Engineer: The target is a bacterial DNA alkylation repair enzyme.

Target sequence: MSSDKIILQLKYFTTEQRRQTNEWFFKTGKGEYSEFDQFMNVRMPQIRQVAKQYFKDIVYDEIDKLIHHPIHEIRHCGLIILVNKYQSGDEASVFKYYLKNINSVNNWDLVDTTTPHIMGDYIYHHQDQLPLLFEFSKSNDLWKKRIAIVATFVFIKQGEFKPTFKIAKTLLIDTHDLIHKATGWMLREVYKKDHQAMQLFLQENYKQLSRITLRYAIELMVENQRLLYLKGKF

Starting binder: MRFSEMTRKQLIFELVVFALDKNEDKADPEEIEKSTEEELEKLSKKQLVKRLRRAHFEAGAPMPEEDYFKYPEEEQ

The two are predicted to dock like this:
């Protein structure tokens, strides 16, 4: 299966109306995290459709051409193909390939749509690999840090919060909004599973939490409780 | 829930949340809440909805990372 055929299929779904929205959502302005990324304006359902049609027959040499492509949606499709291959049974080979090519996972949506399914799932079932997430959480790379915290979603879904709390504590000193949001998002997921565990984490780390992380983490609490946390009166 | 479907009380509450978030170190939180509510009570529901949409936009438009299993229909 040729990557050229996949690229051609994606081009069929391109629309100019999506360009303005993508520029806004992905912060492509000067000095912002996607300044140098390129977009062809293909919607996610179409990316998933193309990936699902071709994932069985494409080999890694052709996937290389997709995930190293300068255009965001082409990389995204290649990464979703890896998710589909992982879910079809190629877990160890996909994990190894994904990790080797981690630098291709270089925007928030690329992380969020792939990392739980590949990194999170594999490491949950092979927990001798858990130190890899701790290593990523200490990286200077924005995307490795986001990968680290978002990968813990699988642990949260299984009721295991210690990996999330350890990585969240490491990331408290980070200054980037995308780390603050991802940390807050994972803490909100912990709250859904165990209100007390998450609230204890907030109380113990309150002075170090960013306001964005706090706001995200408490979003599902009742109004009076949200106000107490926002005011520091818990 | 769409902002136009929210009650005035809900709209004011969410706008107070943004005010507390923005001014955490500048003034007493109780004074921020009270002065913000007093100011917002002067606005129509249509004005409150417009302000809340702007607050969400300025805080970073709705980002799909919150629903990674249901990647968005890109019309958020």
């Amino acid at each position: 299966m040729s990557s050229d055929k996949i690229i051609l299929q994606l081009k069929y779904f391109t629309t100019e109306q999506r360009r303005q929205t993508n520029e806004w959502f992905f912060k492509t302005g000067k000095g912002e995290y996607s300044e140098f990324d390129q977009f062809m304006n293909v919607r996610m359902p179409q990316i998933r459709q193309v990936a699902k049609q071709y994932f069985k027959d494409i080999v890694y040499d052709e996937i290389d051409k997709l995930i190293h492509h300068p255009i965001h949606e082409i990389r995204h499709c290649g990464l979703i193909i890896l998710v589909n291959k992982y879910q079809s049974g190629d877990e160890a080979s996909v994990f190894k390939y994904y990790l080797k090519n981690i630098n291709s996972v270089n925007n928030w949506d690329l992380v969020d749509t792939t990392t739980p399914h590949i990194m999170g799932d594999y490491i949950y079932h092979h927990q001798d690999q858990l130190p890899l997430l701790f290593e990523f959480s200490k990286s200077n790379d924005l995307w490795k840090k986001r990968i680290a915290i978002v990968a813990t979603f699988v642990f949260i879904k299984q009721g295991e919060f210690k990996p999330t709390f350890k990585i969240a504590k490491t990331l408290l000193i980070d200054t980037h909004d995308l780390i603050h949001k991802a940390t807050g998002w994972m803490l909100r997921e912990v709250y859904k599973k165990d209100h007390q565990a998450m609230q204890l984490f907030l109380q113990e780390n309150y002075k170090q939490l960013s306001r964005i992380t706090l706001r995200y983490a408490i979003e599902l609490m009742v109004e009076n409780q949200r106000l107490l946390y926002l005011k520091g009166k818990f | 829930m769409r902002f136009s479907e929210m009650t005035r009380k809900q709209l004011i509450f969410e706008l107070v949340v943004f005010a507390l978030d923005k001014n955490e170190d500048k003034a007493d939180p109780e004074e921020i809440e009270k002065s913000t509510e007093e100011e917002l009570e002067k606005l129509s529901k249509k004005q409150l909805v417009k302000r809340l949409r702007r607050a969400h936009f300025e805080a970073g438009a709705p980002m799909p990372e919150e629903d990674y299993f249901k990647y968005p229909e890109e019309e958020q």

Analyst: Every structure and binding outcome here comes from computation, with nothing measured.

Engineer: How does the binder fare with tyrosine in place of Glu30 and valine in place of Glu66?

Analyst: Glu30, in helix 2, and Glu66, in a loop, have no assignable partners, because the starting binder cannot be placed reliably on the target. The candidate is a poorer predicted binder, and its placement is also uncertain.

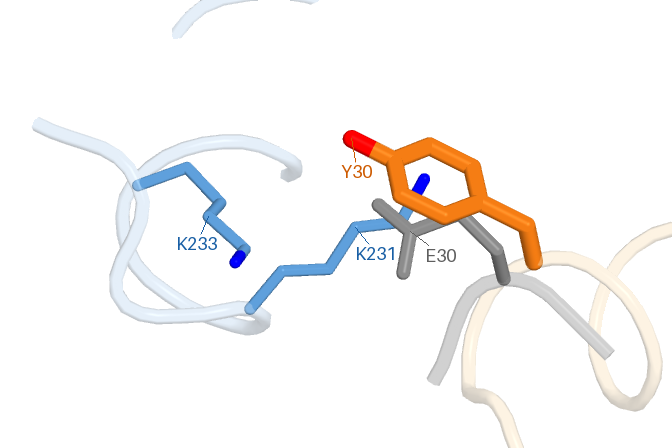
Tyrosine in place of Glu30, with the old side chain gray, the new one orange, and target Lys231 and Lys233 blue. These views use one predicted model apiece and draw its polar contacts as dashes; the discussion ignores those that don't recur across predictions.

Engineer: What about tyrosine in place of Phe69?

Analyst: This loop residue's partners are unknown. The calculation disfavors the added hydroxyl, with no dependable structure to say why.

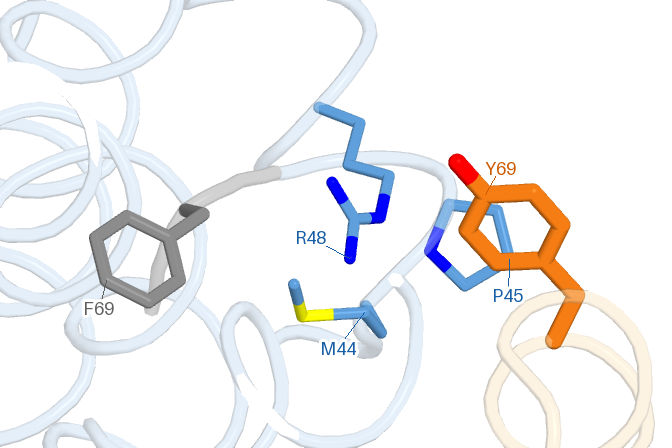
Tyrosine in place of Phe69, with target Met44, Pro45 and Arg48.

Engineer: And glutamine in place of Glu30?

Analyst: Glu30 still has no defined contacts. This is a poorer predicted binder. Losing the negative charge may matter, though the placement remains unresolved.

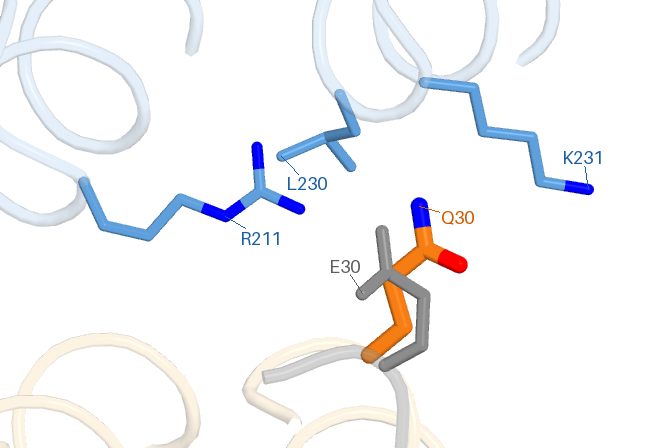
Glutamine in place of Glu30, with target Arg211, Leu230 and Lys231.

Engineer: Aspartate in place of Glu65?

Analyst: What this loop glutamate touches is unclear. Predicted binding is about the same, perhaps because the charge is preserved. The parent sequence stays.

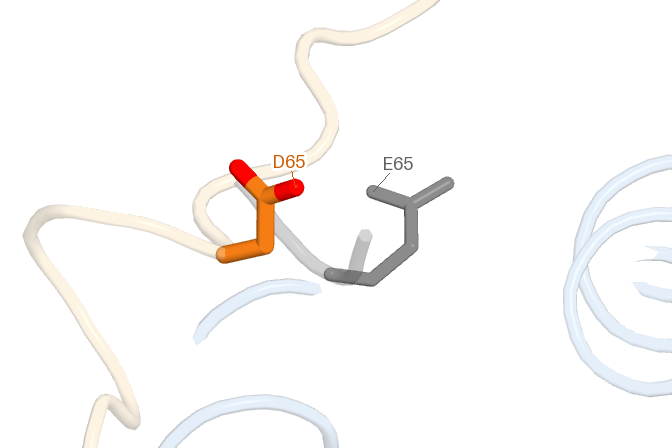
Aspartate in place of Glu65, with no target residue near enough to draw.

Engineer: Arginine in place of Phe13, with valine in place of Tyr71?

Analyst: Neither Phe13, in helix 1, nor Tyr71, in a loop, has reliable contacts. The pair is disfavored by the calculation. Either lost ring could be responsible.

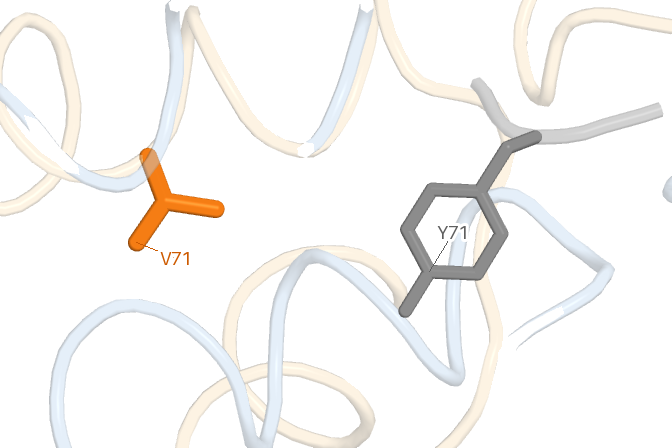
Valine in place of Tyr71, with no target residue within drawing range.

Engineer: Glutamine in place of Val17?

Analyst: Val17 lies in helix 1, its partners undetermined. The candidate is a poorer predicted binder. Its placement is unreliable too, so a preference for nonpolar side chains here is only a guess.

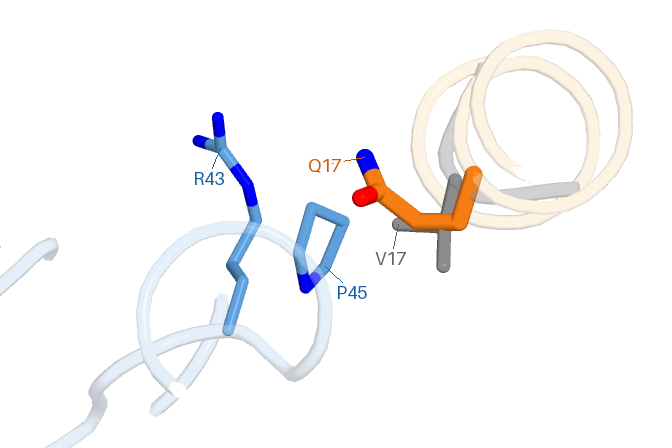
Glutamine in place of Val17, with target Arg43 and Pro45.

Engineer: Threonine in place of Asp21?

Analyst: Asp21, also in helix 1, has no assignable contacts. This is a far better predicted binder and becomes the parent sequence. The binder now has a defined placement, with its Thr21 against target Arg211 and Arg215. Threonine's methyl group may suit the arginines' hydrocarbon stems better than a carboxylate that is costly to bury.

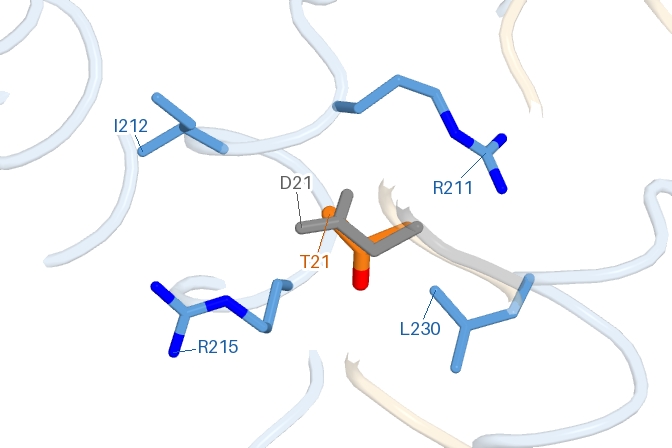
Threonine in place of Asp21, with target Arg211, Ile212, Arg215 and Leu230.

Engineer: What comes of tyrosine in place of Phe18 and threonine in place of Phe69?

Analyst: Phe18, in helix 1, rests on target Arg215, while Phe69 has no lasting partner. Predicted binding is essentially unchanged, so neither replacement is kept. The binder shifts and its Val17 leaves Arg215, but Tyr18 holds that contact, suggesting either ring serves. Thr69 stays unengaged.

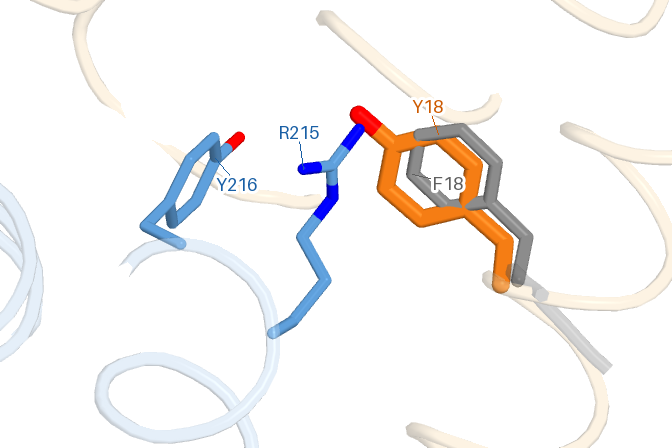
Tyrosine in place of Phe18, with target Arg215 and Tyr216.

Engineer: Aspartate in place of Ala61, with tyrosine in place of Phe69?

Analyst: Ala61, in a loop, only grazes target Lys181, and Phe69 makes no steady contact. The calculation favors this candidate, and both replacements carry forward. Asp61 forms salt bridges with target Lys181 and Arg215, and hydrogen-bonds to and lies against target Tyr216. The binder moves, bringing its Met63 onto target Trp24. Tyr69 finds no partner, so the acid's fit between positive charges is the likelier cause, though it is not tested alone.

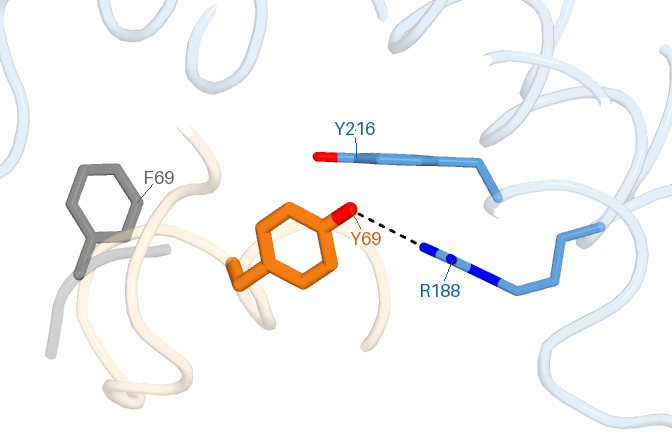
Tyrosine in place of Phe69, with target Arg188 and Tyr216.

Engineer: Tryptophan in place of Asp61, and asparagine in place of Tyr71?

Analyst: Asp61 engages target Lys181, Arg215 and Tyr216, while Tyr71 hydrogen-bonds to the backbone of target Thr113. The result is a far poorer predicted binder. Trp61 merely leans on Arg215, and Asn71 holds nothing steadily. As the binder shifts, its Thr21 loses a backbone hydrogen bond to target Arg211, and its Met63 leaves target Trp24. The missing salt bridges probably matter, but either replacement may contribute.

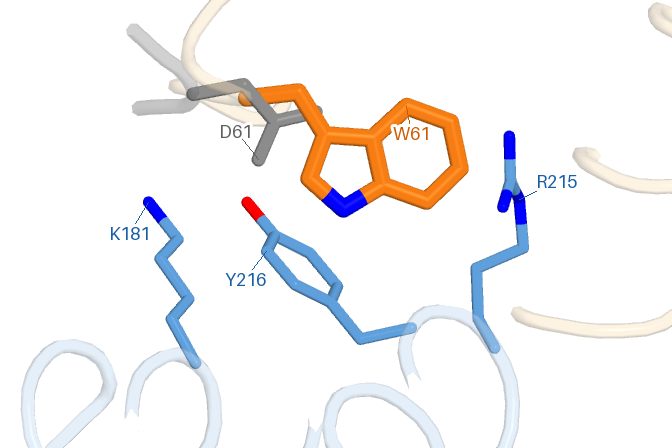
Tryptophan in place of Asp61, with target Lys181, Arg215 and Tyr216.

Engineer: How about methionine in place of Pro62 and tryptophan in place of Glu75?

Analyst: Both are loop residues: Pro62 touches target Phe25, and Glu75 forms a salt bridge with target Arg48. The calculation finds little difference, and the parent sequence stands. In a shifted arrangement, Met62 meets target Trp108, and Trp75 meets target Asp112 and Trp185. Gains may simply offset losses.

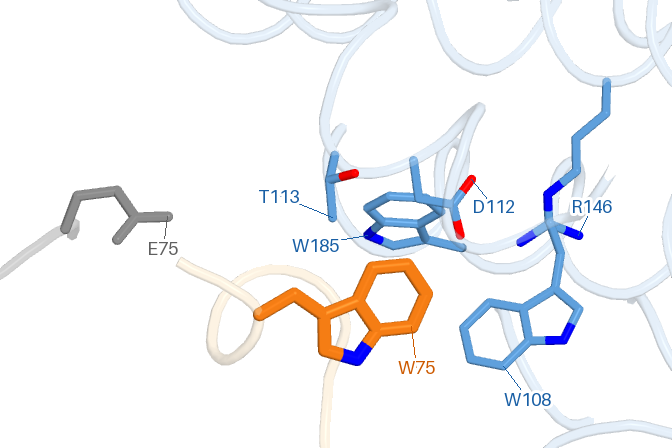
Tryptophan in place of Glu75, with target Trp108, Asp112 and Trp185.

Engineer: Tyrosine in place of both Leu20 and Phe57?

Analyst: Leu20, in helix 1, sits against target Leu230 and Lys231, and its backbone hydrogen-bonds to target Arg211. Phe57, in helix 3, lies on target Trp24. This candidate is strongly disfavored by the calculation. The tyrosines keep those contacts, and binder Pro72 gains target His117. However, binder Thr21 loses its backbone bond to Arg211, and binder Pro29 and Glu30 stop packing against Lys231. Extra bulk or polarity may disturb the neighbors, though the contacts explain so large a drop only partly.

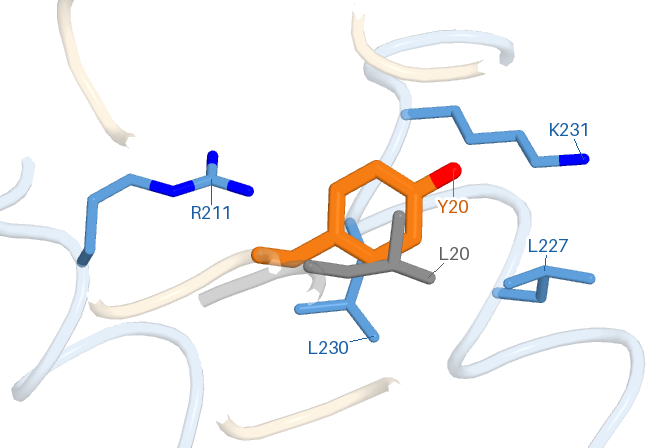
Tyrosine in place of Leu20, with target Arg211, Leu230 and Lys231.

Engineer: Tryptophan in place of His56, plus glutamine in place of Glu75?

Analyst: His56, in helix 3, brushes target Arg215, and Glu75 pairs with target Arg48. The candidate is a poorer predicted binder. Trp56 just reaches target Trp24, while Gln75 contacts target Asp112, Thr113, His117 and Trp185, partly through hydrogen bonds. The binder shifts, and its Met63 leaves target Phe25. The new contacts perhaps fail to repay that loss and the broken salt bridge.

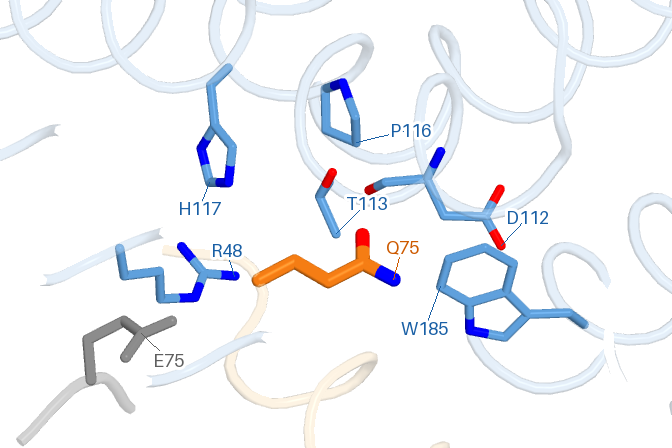
Glutamine in place of Glu75, with target Arg48, Asp112, His117 and Trp185.

Engineer: Phenylalanine in place of Glu33, and glycine in place of Asp61?

Analyst: Glu33, in helix 2, forms a salt bridge with target Lys231, as Asp61 does with target Lys181 and Arg215. The calculation heavily disfavors this pair. Phe33 lies against target Leu227 and Lys231, Gly61 makes only glancing contact, and the shifted binder's Met63 loses target Trp24 and Phe25. Removing acids from a positive surface is the likely cost, though their shares cannot be separated.

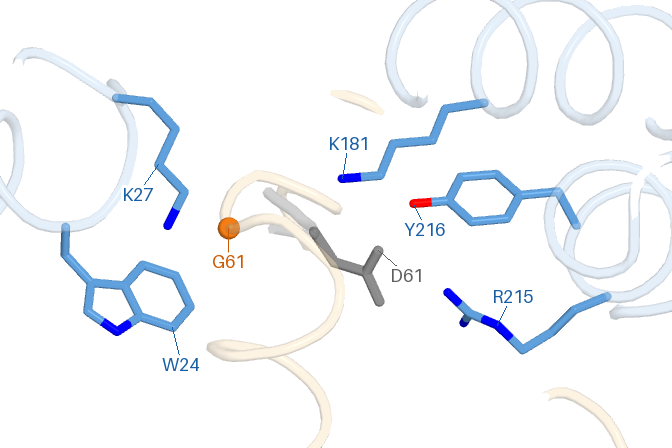
Glycine in place of Asp61, with target Trp24, Lys181, Arg215 and Tyr216.

Engineer: What does aspartate in place of Glu30 do?

Analyst: Glu30 now rests on target Lys231 and forms salt bridges with it and Lys233. Predicted binding holds level, so the glutamate stays. Asp30 keeps those bridges, and binder Glu33 gains packing against Lys231. Charge seems more important here than length.

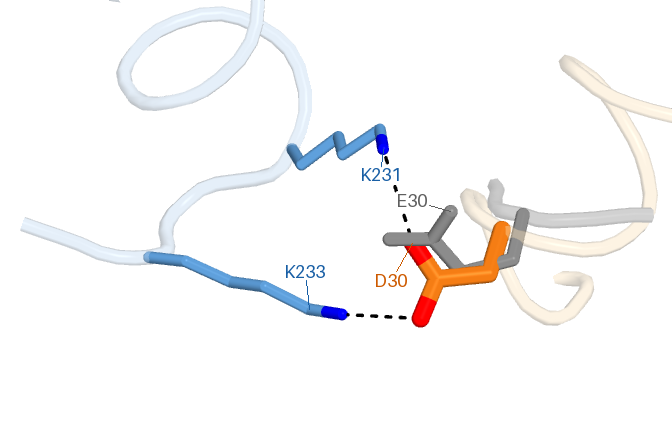
Aspartate in place of Glu30, with target Lys231 and Lys233.

Engineer: Alanine in place of Val17, with serine in place of Pro72?

Analyst: Val17 nestles against target Arg215 and Leu230, and loop residue Pro72 against target Trp185. This is a poorer predicted binder. Ala17 only skims target Arg226 and Leu230, and Ser72 has no stable partner. The binder repositions: its Glu65 gains target Arg43 and its Tyr68 gains target Gln20 and Trp24, while its Met63 loses target Phe25. Reduced nonpolar packing at either replaced position could explain the decline.

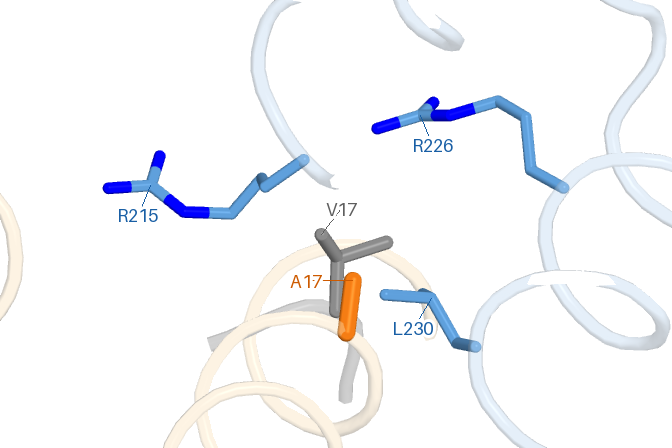
Alanine in place of Val17, with target Arg215, Arg226 and Leu230.

Engineer: Tyrosine in place of Glu24, and arginine in place of Glu37?

Analyst: Neither Glu24, in helix 1, nor Glu37, in helix 2, touches the target consistently. The candidate is a better predicted binder and becomes the parent sequence. Tyr24 lies against target Arg211, Leu230 and Lys231, while Arg37 scarcely reaches target Leu227. The binder shifts, and its Glu33 adds packing against Lys231. The ring plausibly fills out this patch, but neither replacement is tested alone.

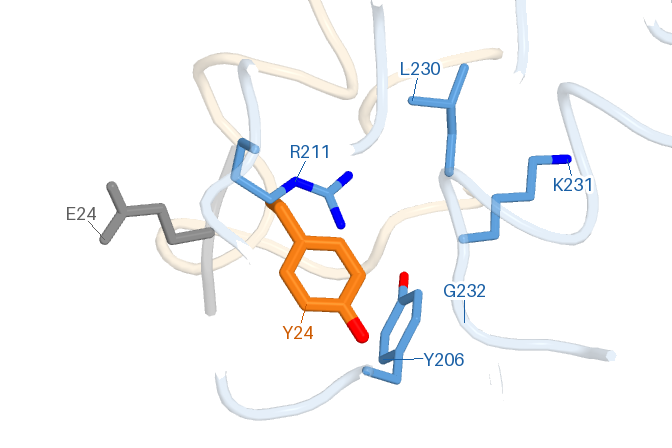
Tyrosine in place of Glu24, with target Tyr206, Arg211, Leu230 and Lys231.

Engineer: Which sequence ranks highest overall?

Analyst: That candidate, a far better predicted binder than the start, with a confidently modelled interface. It carries Thr21, Tyr24, Arg37, Asp61 and Tyr69: MRFSEMTRKQLIFELVVFALTKNYDKADPEEIEKSTREELEKLSKKQLVKRLRRAHFEAGDPMPEEDYYKYPEEEQ

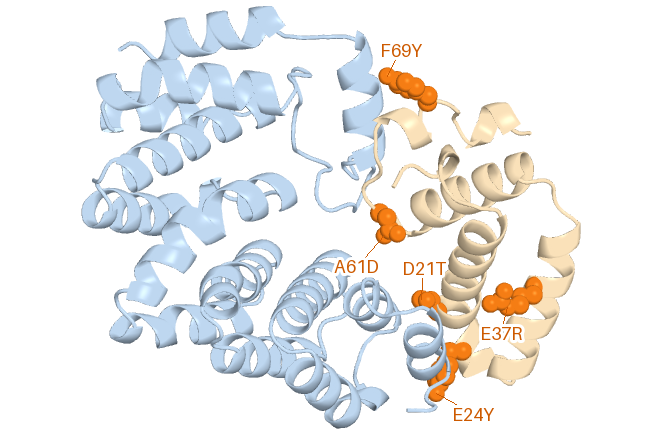
The whole final complex, with the target pale blue, the binder pale orange, and side chains that differ from the start as orange spheres.

Engineer: What does this target want from a binder?

Analyst: The predictions favor uncharged packing residues along binder helix 1. Phe13, Val17, Phe18, Leu20, Thr21 and Tyr24 cover the target patch around Arg211, Arg215, Leu227, Leu230 and Lys231. Threonine at 21 is the only gain traced to a single replacement.

They also favor acids where salt bridges can form: binder Asp61 with target Lys181 and Arg215, Glu30 and Glu33 with target Lys231, Glu14 with target Arg226, and Glu65 with target Arg43. Either acid serves at 30. The binder's large hydrophobic Phe57, Met63 and Tyr68 gather around target Trp24.

The calculations argue against aspartate at 21 and, less securely, neutral residues at 30. Mostly from paired replacements, they also disfavor losing the acid at 61, a smaller or polar residue at 17, and tyrosines at 20 and 57 together.